Substitutions in an antibody Fv against a GrlR family protein

The target, a GrlR family regulatory protein from Falsirhodobacter: MIEGLYHAHFSTDKDQGDGVAYLQDGKLHGGDSAMYYRGTYSVDGDRFEADLEVGCHTENTPITSITGAEVARHKISGTVDGEKVVCKAQTDQSPSVELDLVLTPIA

The starting Fv: VH: QVQLQESGPGLVAPSQSLSITCTVSGFSLTDNRVNWVRQPPGKGLEWLGMINISGSANYNSALKSRLSISKDNSKSQVFLKMNSLHTDDTARYYCARMELGYLDYWGQGTTLTVSS VL: DIVLTQSPASLSASVGETVTITCRASGNIDGDLAWYQQKQGKSPQLLVYSASKLADGVPSRFSGSGSGTQYSLKINSLQPEDFGSYYCQHYESYPVTFGGGTKLEIK

Predicted structure:
Amino acid sequence: MIEGLYHAHFSTDKDQGDGVAYLQDGKLHGGDSAMYYRGTYSVDGDRFEADLEVGCHTENTPITSITGAEVARHKISGTVDGEKVVCKAQTDQSPSVELDLVLTPIA
Amino acid sequence: QVQLQESGPGLVAPSQSLSITCTVSGFSLTDNRVNWVRQPPGKGLEWLGMINISGSANYNSALKSRLSISKDNSKSQVFLKMNSLHTDDTARYYCARMELGYLDYWGQGTTLTVSS
Amino acid sequence: DIVLTQSPASLSASVGETVTITCRASGNIDGDLAWYQQKQGKSPQLLVYSASKLADGVPSRFSGSGSGTQYSLKINSLQPEDFGSYYCQHYESYPVTFGGGTKLEIK
């Protein structure tokens, strides 16, 4: 898996969004127009795992996170498929929220 | 083919601890959540708790102090531990896979009898 | 915790009849509701998820409906294999909870 900047596309059956994430030295930092992401990742063979805090970075913005929570922990698991990482993300805080996530390198 | 199978001690004395194992096949515990549900004889279903892909767990509020759920991803096993057993804990214990919050595949269950 | 109240607790009906079972939630569950069938001596089986979506292999004589706090399961033209117990379950938040069940018996 190449370290560096990634486009993050995330979707549910109801919604979708895009952000960016920087992955280096087992650390992930990123965000989108409303939310920040920070945490850790690991790769073992083609297996990708990450543990993220996702929270609101902009007050006074009427933006709702995909989970509906202001701050949430997301657990991510997926497979490195060529240069892309194809994942699912779940939050320990909700039984019904699951996101499809695709990380694509930004050259 | 998705399968879940529970195994446990069958009969346990009060005040002891329960340990039940759910062995899964046809799916990975790194990508899927597993729940524990019990059913006392002649009564309804009671959710006990679940384990997330991360290894963290959520529990039934009334039973949380007595429950522990863990897993071993490499062995495809989920473990239910319950301490301080009472006769009211006599039930059939199921494990089930959770898909977006609902339980799409269930094991056959294993019966626990708590008797003095 | 969200409490689910099923009604009726028991029901007698004849083959060929149409029956409706209800599930009322103590708070809004936003369509995050499943229905299960349990035949005597067997494990529960998923019938309906997301309030109205049939699980694979479930006959079309079963239908789910509802929103907010009010949900129902309808069984058209009862067959002999439909007798047993029925449970609703919400999954809007943890803990997930089950309704008390409805026993459907042959008249």
């Amino acid at each position: 898996m190449i370290e560096g900047l990634y486009h993050a596309h995330f979707s549910t059956d109801k919604d979708q969004g895009d952000g960016v994430a920087y992955l280096q030295d087992g650390k992930l930092h990123g965000g989108d127009s409303a939310m920040y992401y920070r945490g850790t990742y690991s790769v073992d063979g083609d297996r990708f795992e990450a543990d993220l805090e996702v929270g609101c970075h902009t007050e006074n913005t009427p933006i709702t996170s995909i989970t509906g929570a202001e701050v949430a922990r997301h657990k991510i698991s997926g497979t490195v498929d060529g240069e892309k990482v194809v994942c699912k993300a779940q939050t320990d805080q909700s039984p019904s929220v699951e996101l499809d996530l695709v990380l694509t390198p930004i050259a | 083919q998705v399968q879940l199978q529970e195994s446990g001690p069958g009969l346990v004395a009060p005040s002891q601890s329960l340990s039940i194992t759910c062995t899964v096949s046809g799916f990975s515990l790194t990508d899927n959540r597993v729940n524990w549900v019990r059913q006392p004889p002649g009564k309804g279903l009671e959710w006990l708790g679940m384990i997330n892909i991360s290894g963290s767990a959520n529990y039934n509020s009334a039973l949380k102090s007595r429950l522990s759920i863990s897993k071993d991803n490499s062995k495809s096993q989920v473990f239910l531990k319950m301490n301080s057993l009472h006769t009211d804990d006599t039930a059939r214990y199921y494990c089930a896979r959770m898909e977006l919050g609902y339980l799409d595949y269930w094991g056959q269950g294993t019966t626990l009898t708590v008797s003095s | 915790d969200i409490v689910l109240t099923q009604s009726p607790a028991s029901l007698s009906a004849s083959v060929g009849e149409t029956v409706t079972i209800t599930c009322r939630a103590s708070g809004n569950i936003d369509g995050d509701l499943a229905w299960y069938q349990q035949k005597q001596g067997k494990s529960p089986q998923l019938l309906v998820y997301s309030a109205s979506k049939l699980a694979d292999g479930v006959p079309s004589r079963f239908s789910g409906s509802g929103s907010g706090t009010q949900y129902s399961l309808k069984i058209n033209s009862l067959q002999p294999e439909d007798f047993g117990s029925y449970y609703c379950q919400h999954y809007e938040s943890y803990p997930v909870t089950f309704g008390g069940g409805t026993k459907l018996e042959i008249k």

The site spans strand residues Arg47, Glu49 to Asp51, Lys75 to Ser77 and Lys88 to Thr91, and loop residues Asp92 to Ser96 and Glu98. Antibody residues are marked HC (heavy chain) or LC (light chain) and numbered sequentially along each chain; unmarked residues are the target's. All structures and binding effects here come from computation, not measurement. Each mutant is compared with the parent, the best design so far.

1. What does HC Ile53Tyr + Ser54Ile do in CDR-H2? Prediction: the modelled interaction gets stronger. HC Ile53 lay against Lys75 and Gln90; the tyrosine covers Ser77, Lys88, Ala89 and Gln90 and hydrogen-bonds to Glu98. HC position 54 trades a hydrogen bond to Asp92 for packing against Glu49, Asp51 and Lys75. The pose shifts, and HC Asn52 and HC Ser56 also lose their contacts with Asp92. Broader coverage of the strands probably outweighs these losses. This mutant becomes the parent.

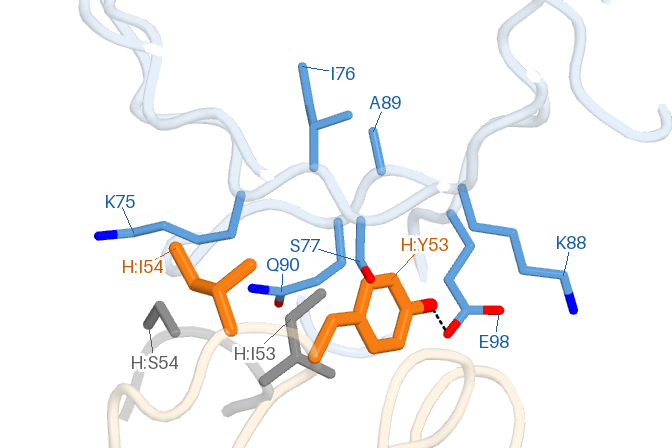
HC Ile53Tyr + Ser54Ile near Lys75, Lys88 and Gln90, with old side chains gray, new ones orange and target residues blue. Each close-up shows one of several predicted models, with close polar atoms joined by dashes; some don't hold up in repeat predictions, and the text doesn't count them.

2. How does LC Tyr94Lys fare in CDR-L3? Prediction: it is far inferior by the score, with no reliable placement on the target. The tyrosine rested against Asp92 and Pro95. Lysine could in principle pair with the aspartate, but probably cannot replace a flat ring against the proline. The parent stays.

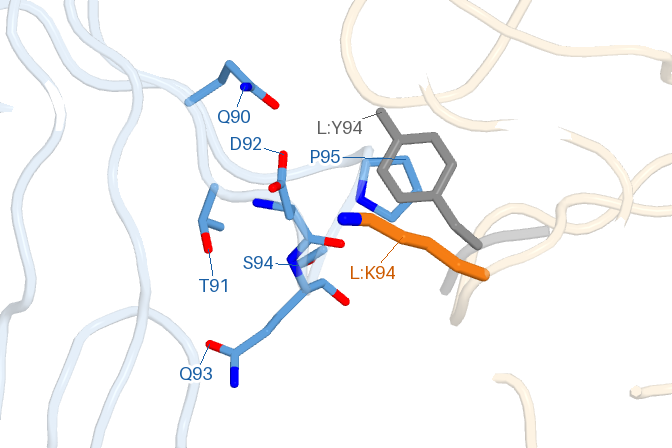
LC Tyr94Lys, superimposed on the parent's pose, beside Asp92 and Pro95.

3. What follows from HC Ile54Glu + Leu100Ser + Gly101Leu with LC Ser93Thr? Prediction: the mutant underperforms badly in silico and is dropped. Its binding mode is uncertain, so the old contacts are our only guide. HC Ile54 packed beside Glu49 and Asp51, which could repel glutamate, and HC Gly101 in CDR-H3 formed a backbone hydrogen bond with Pro95. HC Leu100 and LC Ser93 only grazed the loop. No single substitution can be blamed.

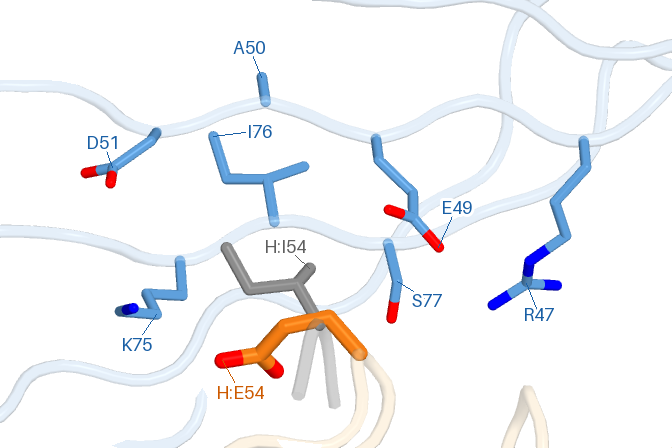
HC Ile54Glu near Glu49, Asp51 and Lys75.

4. What about HC Arg33Lys in CDR-H1? Prediction: the modelled interaction gets much weaker, and no dependable pose emerges. Arginine packed against Gln90 and hydrogen-bonded to the Pro95 backbone. Lysine keeps the charge, so the reach and multiple donors of the guanidinium group seem to matter. We keep arginine.

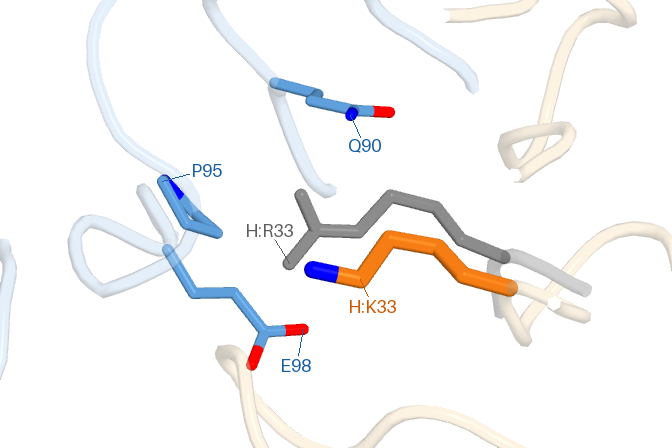
HC Arg33Lys with Gln90, Pro95 and Glu98.

5. Where does HC Leu100Val + Gly101Leu with LC Tyr91Lys + Ser93Lys lead? Prediction: far below the parent by the score, without a trustworthy pose. HC Leu100 and LC Ser93 made only glancing contacts, but LC Tyr91 lay against Pro95 and Ser96, and HC Gly101 bonded to the Pro95 backbone. Losing the ring or crowding that bond could each be costly. Nothing carries forward.

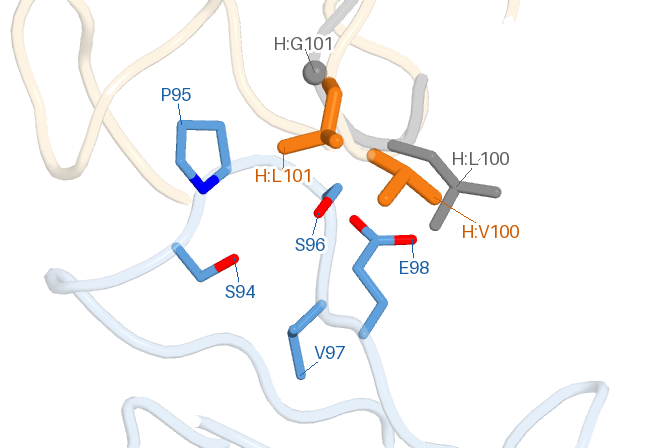
HC Leu100Val + Gly101Leu, superimposed on the parent's pose, beside Pro95, Ser96 and Glu98.

6. What happens with HC Gly101Val and LC Ser93Met? Prediction: the pair heavily underperforms in silico, cannot be placed with confidence and is discarded. Glycine may allow a close backbone approach to Pro95 that valine and leucine obstruct. However, every mutant at HC Gly101 also changes LC Ser93, which lightly touches Gln93 and Pro95, so the two effects remain entangled.

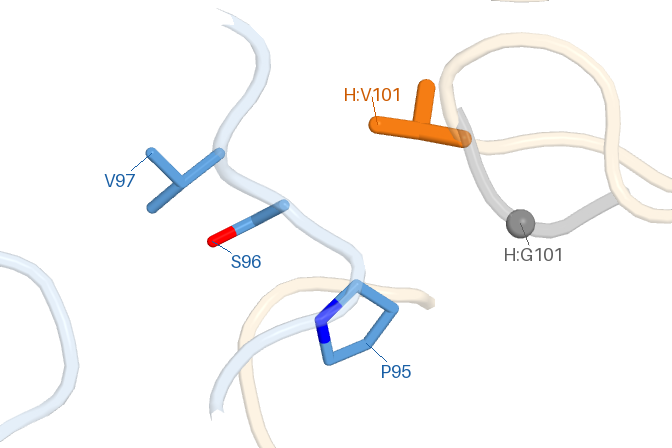
HC Gly101Val next to Pro95, Ser96 and Val97.

7. How does HC Thr30Gln + Asn52Glu + Ile54Gln + Leu100Gln compare? Prediction: it is superior by the score. HC Gln30 keeps threonine's contacts with Arg47 and Ser77. HC Glu52 turns simple packing on Lys75 into a salt bridge and also touches Gln90. HC Gln54 gives up Asp51 but stays against Glu49 and Lys75, adding hydrogen bonds to the Ala50 and Ile76 backbone. HC Gln100 bonds to Glu98 through its own backbone. Elsewhere, HC Asp31 pairs with Arg47, HC Ser56 bonds to Lys75 and HC Met98 meets Pro95. The richer polar network plausibly explains the gain, and all four substitutions enter the parent.

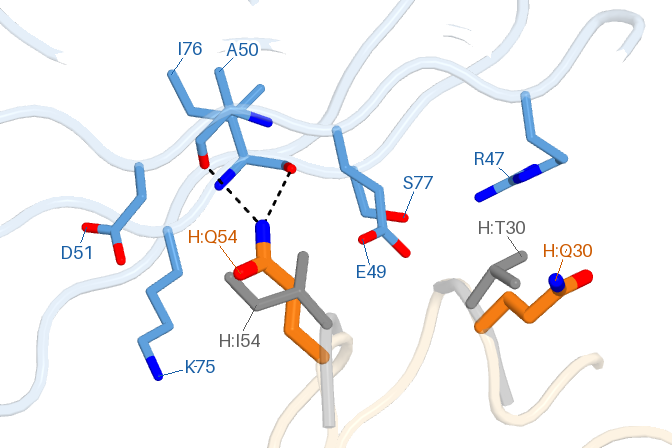
HC Ile54Gln + Thr30Gln with Arg47, Ala50, Ile76 and Ser77.

8. What comes of HC Glu52Asn + Gln54Ala + Gln100Gly with LC Ser93Asp? Prediction: a much weaker modelled interaction, with the pose unresolved. Asparagine cannot form the Lys75 salt bridge, and alanine cannot make glutamine's bonds to Ala50 and Ile76. Glycine might loosen the backbone bonded to Glu98, while aspartate adds charge where serine merely brushed the loop. Any of these could contribute, and the parent stands.

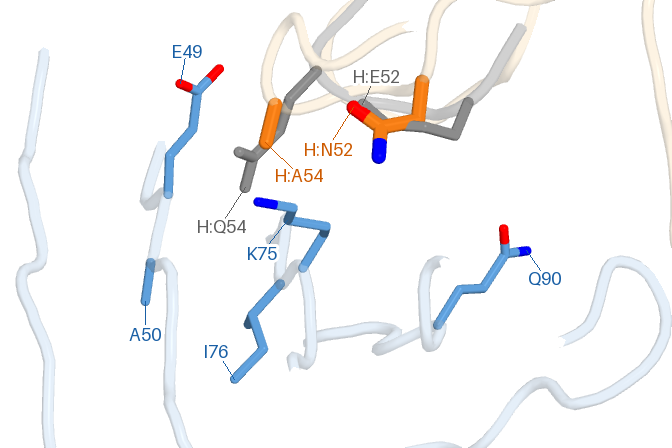
HC Gln54Ala + Glu52Asn near Ala50, Lys75 and Ile76.

9. And HC Asp31His + Gln54Ser with LC Ser93Gln? Prediction: this mutant is greatly inferior by the score and has no convincing pose. Histidine removes the charge that paired with Arg47, and serine is probably too short to replace HC Gln54 against Glu49 and Lys75. The slight loop contacts of LC Ser93 reveal little about its share. We keep the parent.

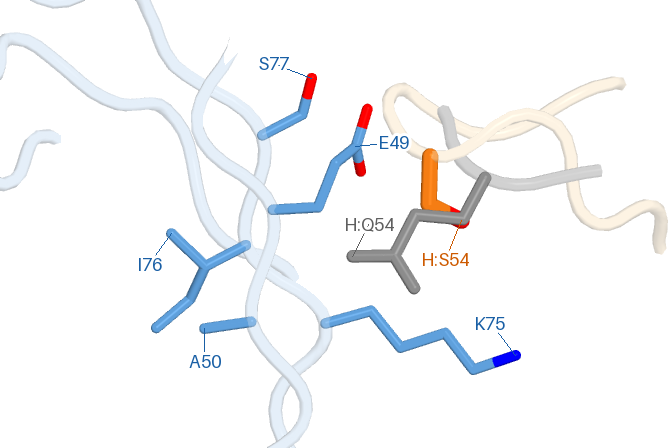
HC Gln54Ser beside Glu49, Lys75 and Ile76.

10. What does HC Asn58Tyr change in CDR-H2? Prediction: it outperforms the parent in silico. Asparagine scarcely reached Asp92, whereas tyrosine packs against it and hydrogen-bonds to Gln90. The longer side chain appears to bridge a gap, and since it is the only substitution, it earns the credit. It is carried forward.

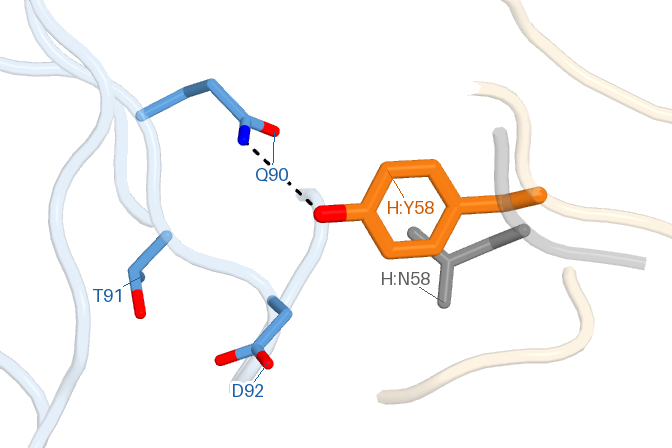
HC Asn58Tyr with Gln90, Thr91 and Asp92.

11. What is the effect of HC Gln54Ile + Gln100Leu with LC Val96Thr? Prediction: the modelled interaction strengthens. HC Ile54 exchanges glutamine's hydrogen bonds for wider packing across Glu49, Asp51, Lys75 and Ser77. HC Leu100 keeps the backbone bond to Glu98 and now packs against it too. LC Thr96 loses valine's contact with Pro95. New hydrogen bonds join LC Tyr94 to Gln90 and the HC Asp31 backbone to Lys88, while the salt bridge from HC Glu52 to Lys75 and the contacts of HC Tyr53 with Glu98 disappear. Better packing may tip this mixed balance. The mutant is the new parent.

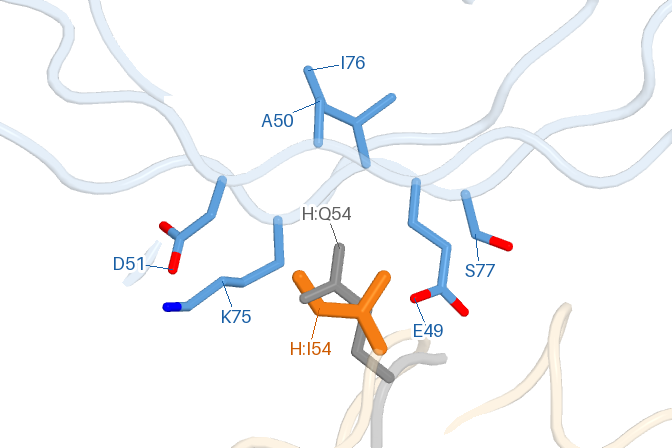
HC Gln54Ile against Glu49, Asp51, Lys75 and Ser77.

12. How does LC Asp32Gln + Tyr94Phe perform? Prediction: it is inferior by the score and is set aside. LC Gln32, in CDR-L1, keeps the hydrogen bond to Ser96 and adds packing there. LC Phe94 still lies against Asp92, Ser94 and Pro95 but lacks the hydroxyl that bonded to Gln90. HC Arg33 loses packing on Gln90 and Glu98, and HC Ser56 its bond to Lys75. New contacts from HC Met50 and HC Tyr53 apparently do not compensate. The missing hydroxyl is a plausible cause, though it is not tested alone.

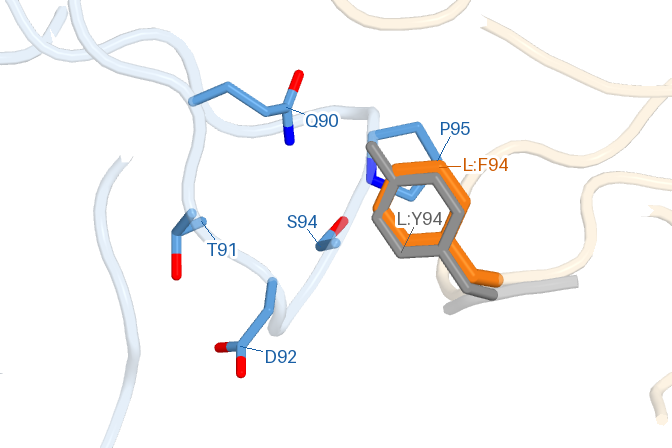
LC Tyr94Phe with Gln90, Asp92, Ser94 and Pro95.

13. What should we expect of HC Arg33Tyr? Prediction: it underperforms severely in silico, leaving the pose in doubt. In this parent, arginine hydrogen-bonds to Gln90 and the Pro95 backbone and forms a salt bridge with Glu98. Tyrosine, like lysine, presumably cannot serve all three partners. Arginine stays.

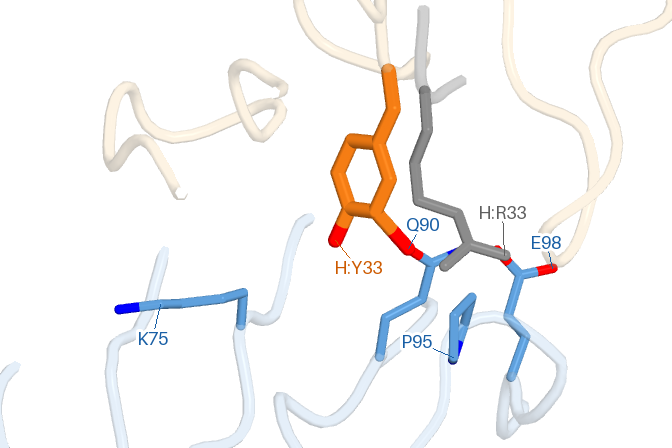
HC Arg33Tyr among Gln90, Pro95 and Glu98.

14. What does HC Asp31Arg + Arg33Ile with LC Glu92Leu give? Prediction: a far weaker modelled interaction and no credible placement. HC Arg31 would face Arg47 with a like charge where aspartate made a salt bridge, and HC Ile33 cannot supply arginine's polar contacts. LC Glu92 bonded to Ser94 through its backbone, so the part played by leucine is unclear. The parent is unchanged.

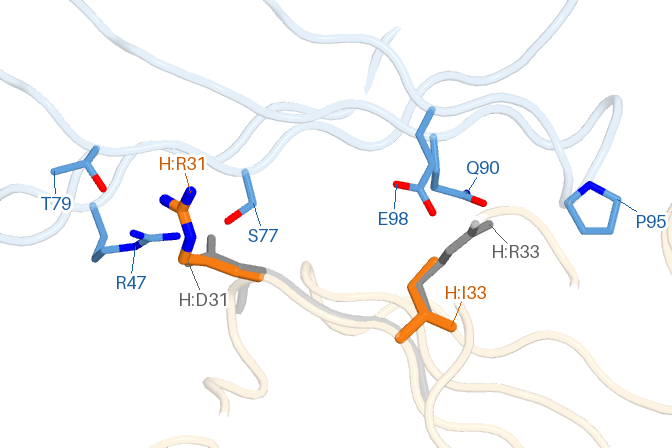
HC Arg33Ile + Asp31Arg, superimposed on the parent's pose, near Arg47, Gln90 and Glu98.

15. How does HC Ile54Phe turn out? Prediction: by the score it is far inferior, and its position on the target is uncertain. Isoleucine fitted against Glu49, Asp51, Lys75 and Ser77. Since glutamine also appears in an improved mutant, the likely problem is the bulk and shape of the rigid ring. Isoleucine is retained.

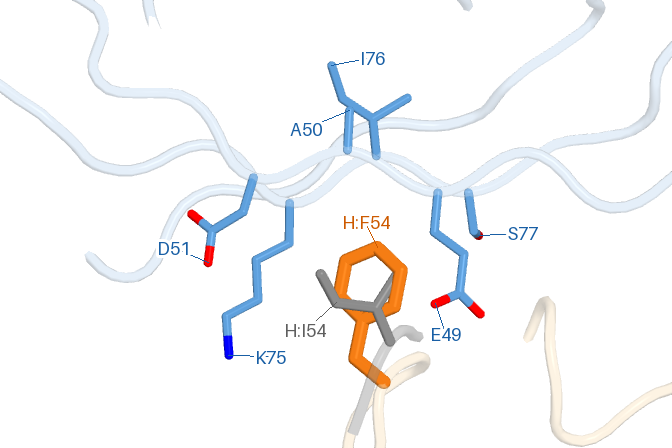
HC Ile54Phe near Glu49, Asp51, Lys75 and Ser77.

The best design overall is mutant 11: VH: QVQLQESGPGLVAPSQSLSITCTVSGFSLQDNRVNWVRQPPGKGLEWLGMIEYIGSAYYNSALKSRLSISKDNSKSQVFLKMNSLHTDDTARYYCARMELGYLDYWGQGTTLTVSS VL: DIVLTQSPASLSASVGETVTITCRASGNIDGDLAWYQQKQGKSPQLLVYSASKLADGVPSRFSGSGSGTQYSLKINSLQPEDFGSYYCQHYESYPTTFGGGTKLEIK

It carries HC Thr30Gln + Asn52Glu + Ile53Tyr + Ser54Ile + Asn58Tyr and LC Val96Thr. It far outperforms the starting Fv in silico, and its interface is modelled with confidence.

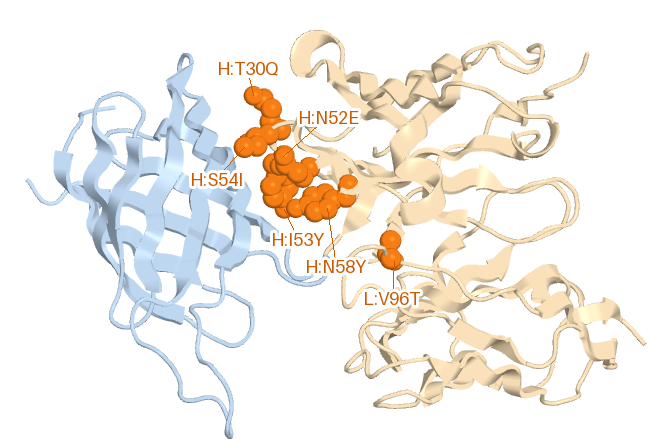
The final complex, with the target pale blue, the Fv pale orange and side chains that differ from the start as orange spheres.

What, then, does this target want? On the strands, the predictions favor an acidic HC Asp31 opposite Arg47, HC Tyr53 spread over Ser77 and Lys88 to Gln90, and a medium-sized side chain at HC position 54, isoleucine or glutamine, against Glu49 and Lys75. Around Gln90 they favor hydrogen-bonding side chains: HC Arg33, which also reaches Pro95 and Glu98, HC Tyr58 and LC Tyr94. At Pro95 they favor the rings of LC Tyr91 and LC Tyr94 and the close backbone of HC Gly101.

The clearest things to avoid, by these predictions, are replacing HC Arg33, lysine at LC position 94 and phenylalanine at HC position 54. Changes to HC Asp31, HC Gly101, LC Tyr91 or LC Ser93, and small or acidic residues at HC position 54, also look unfavorable, though that evidence comes only from combined substitutions.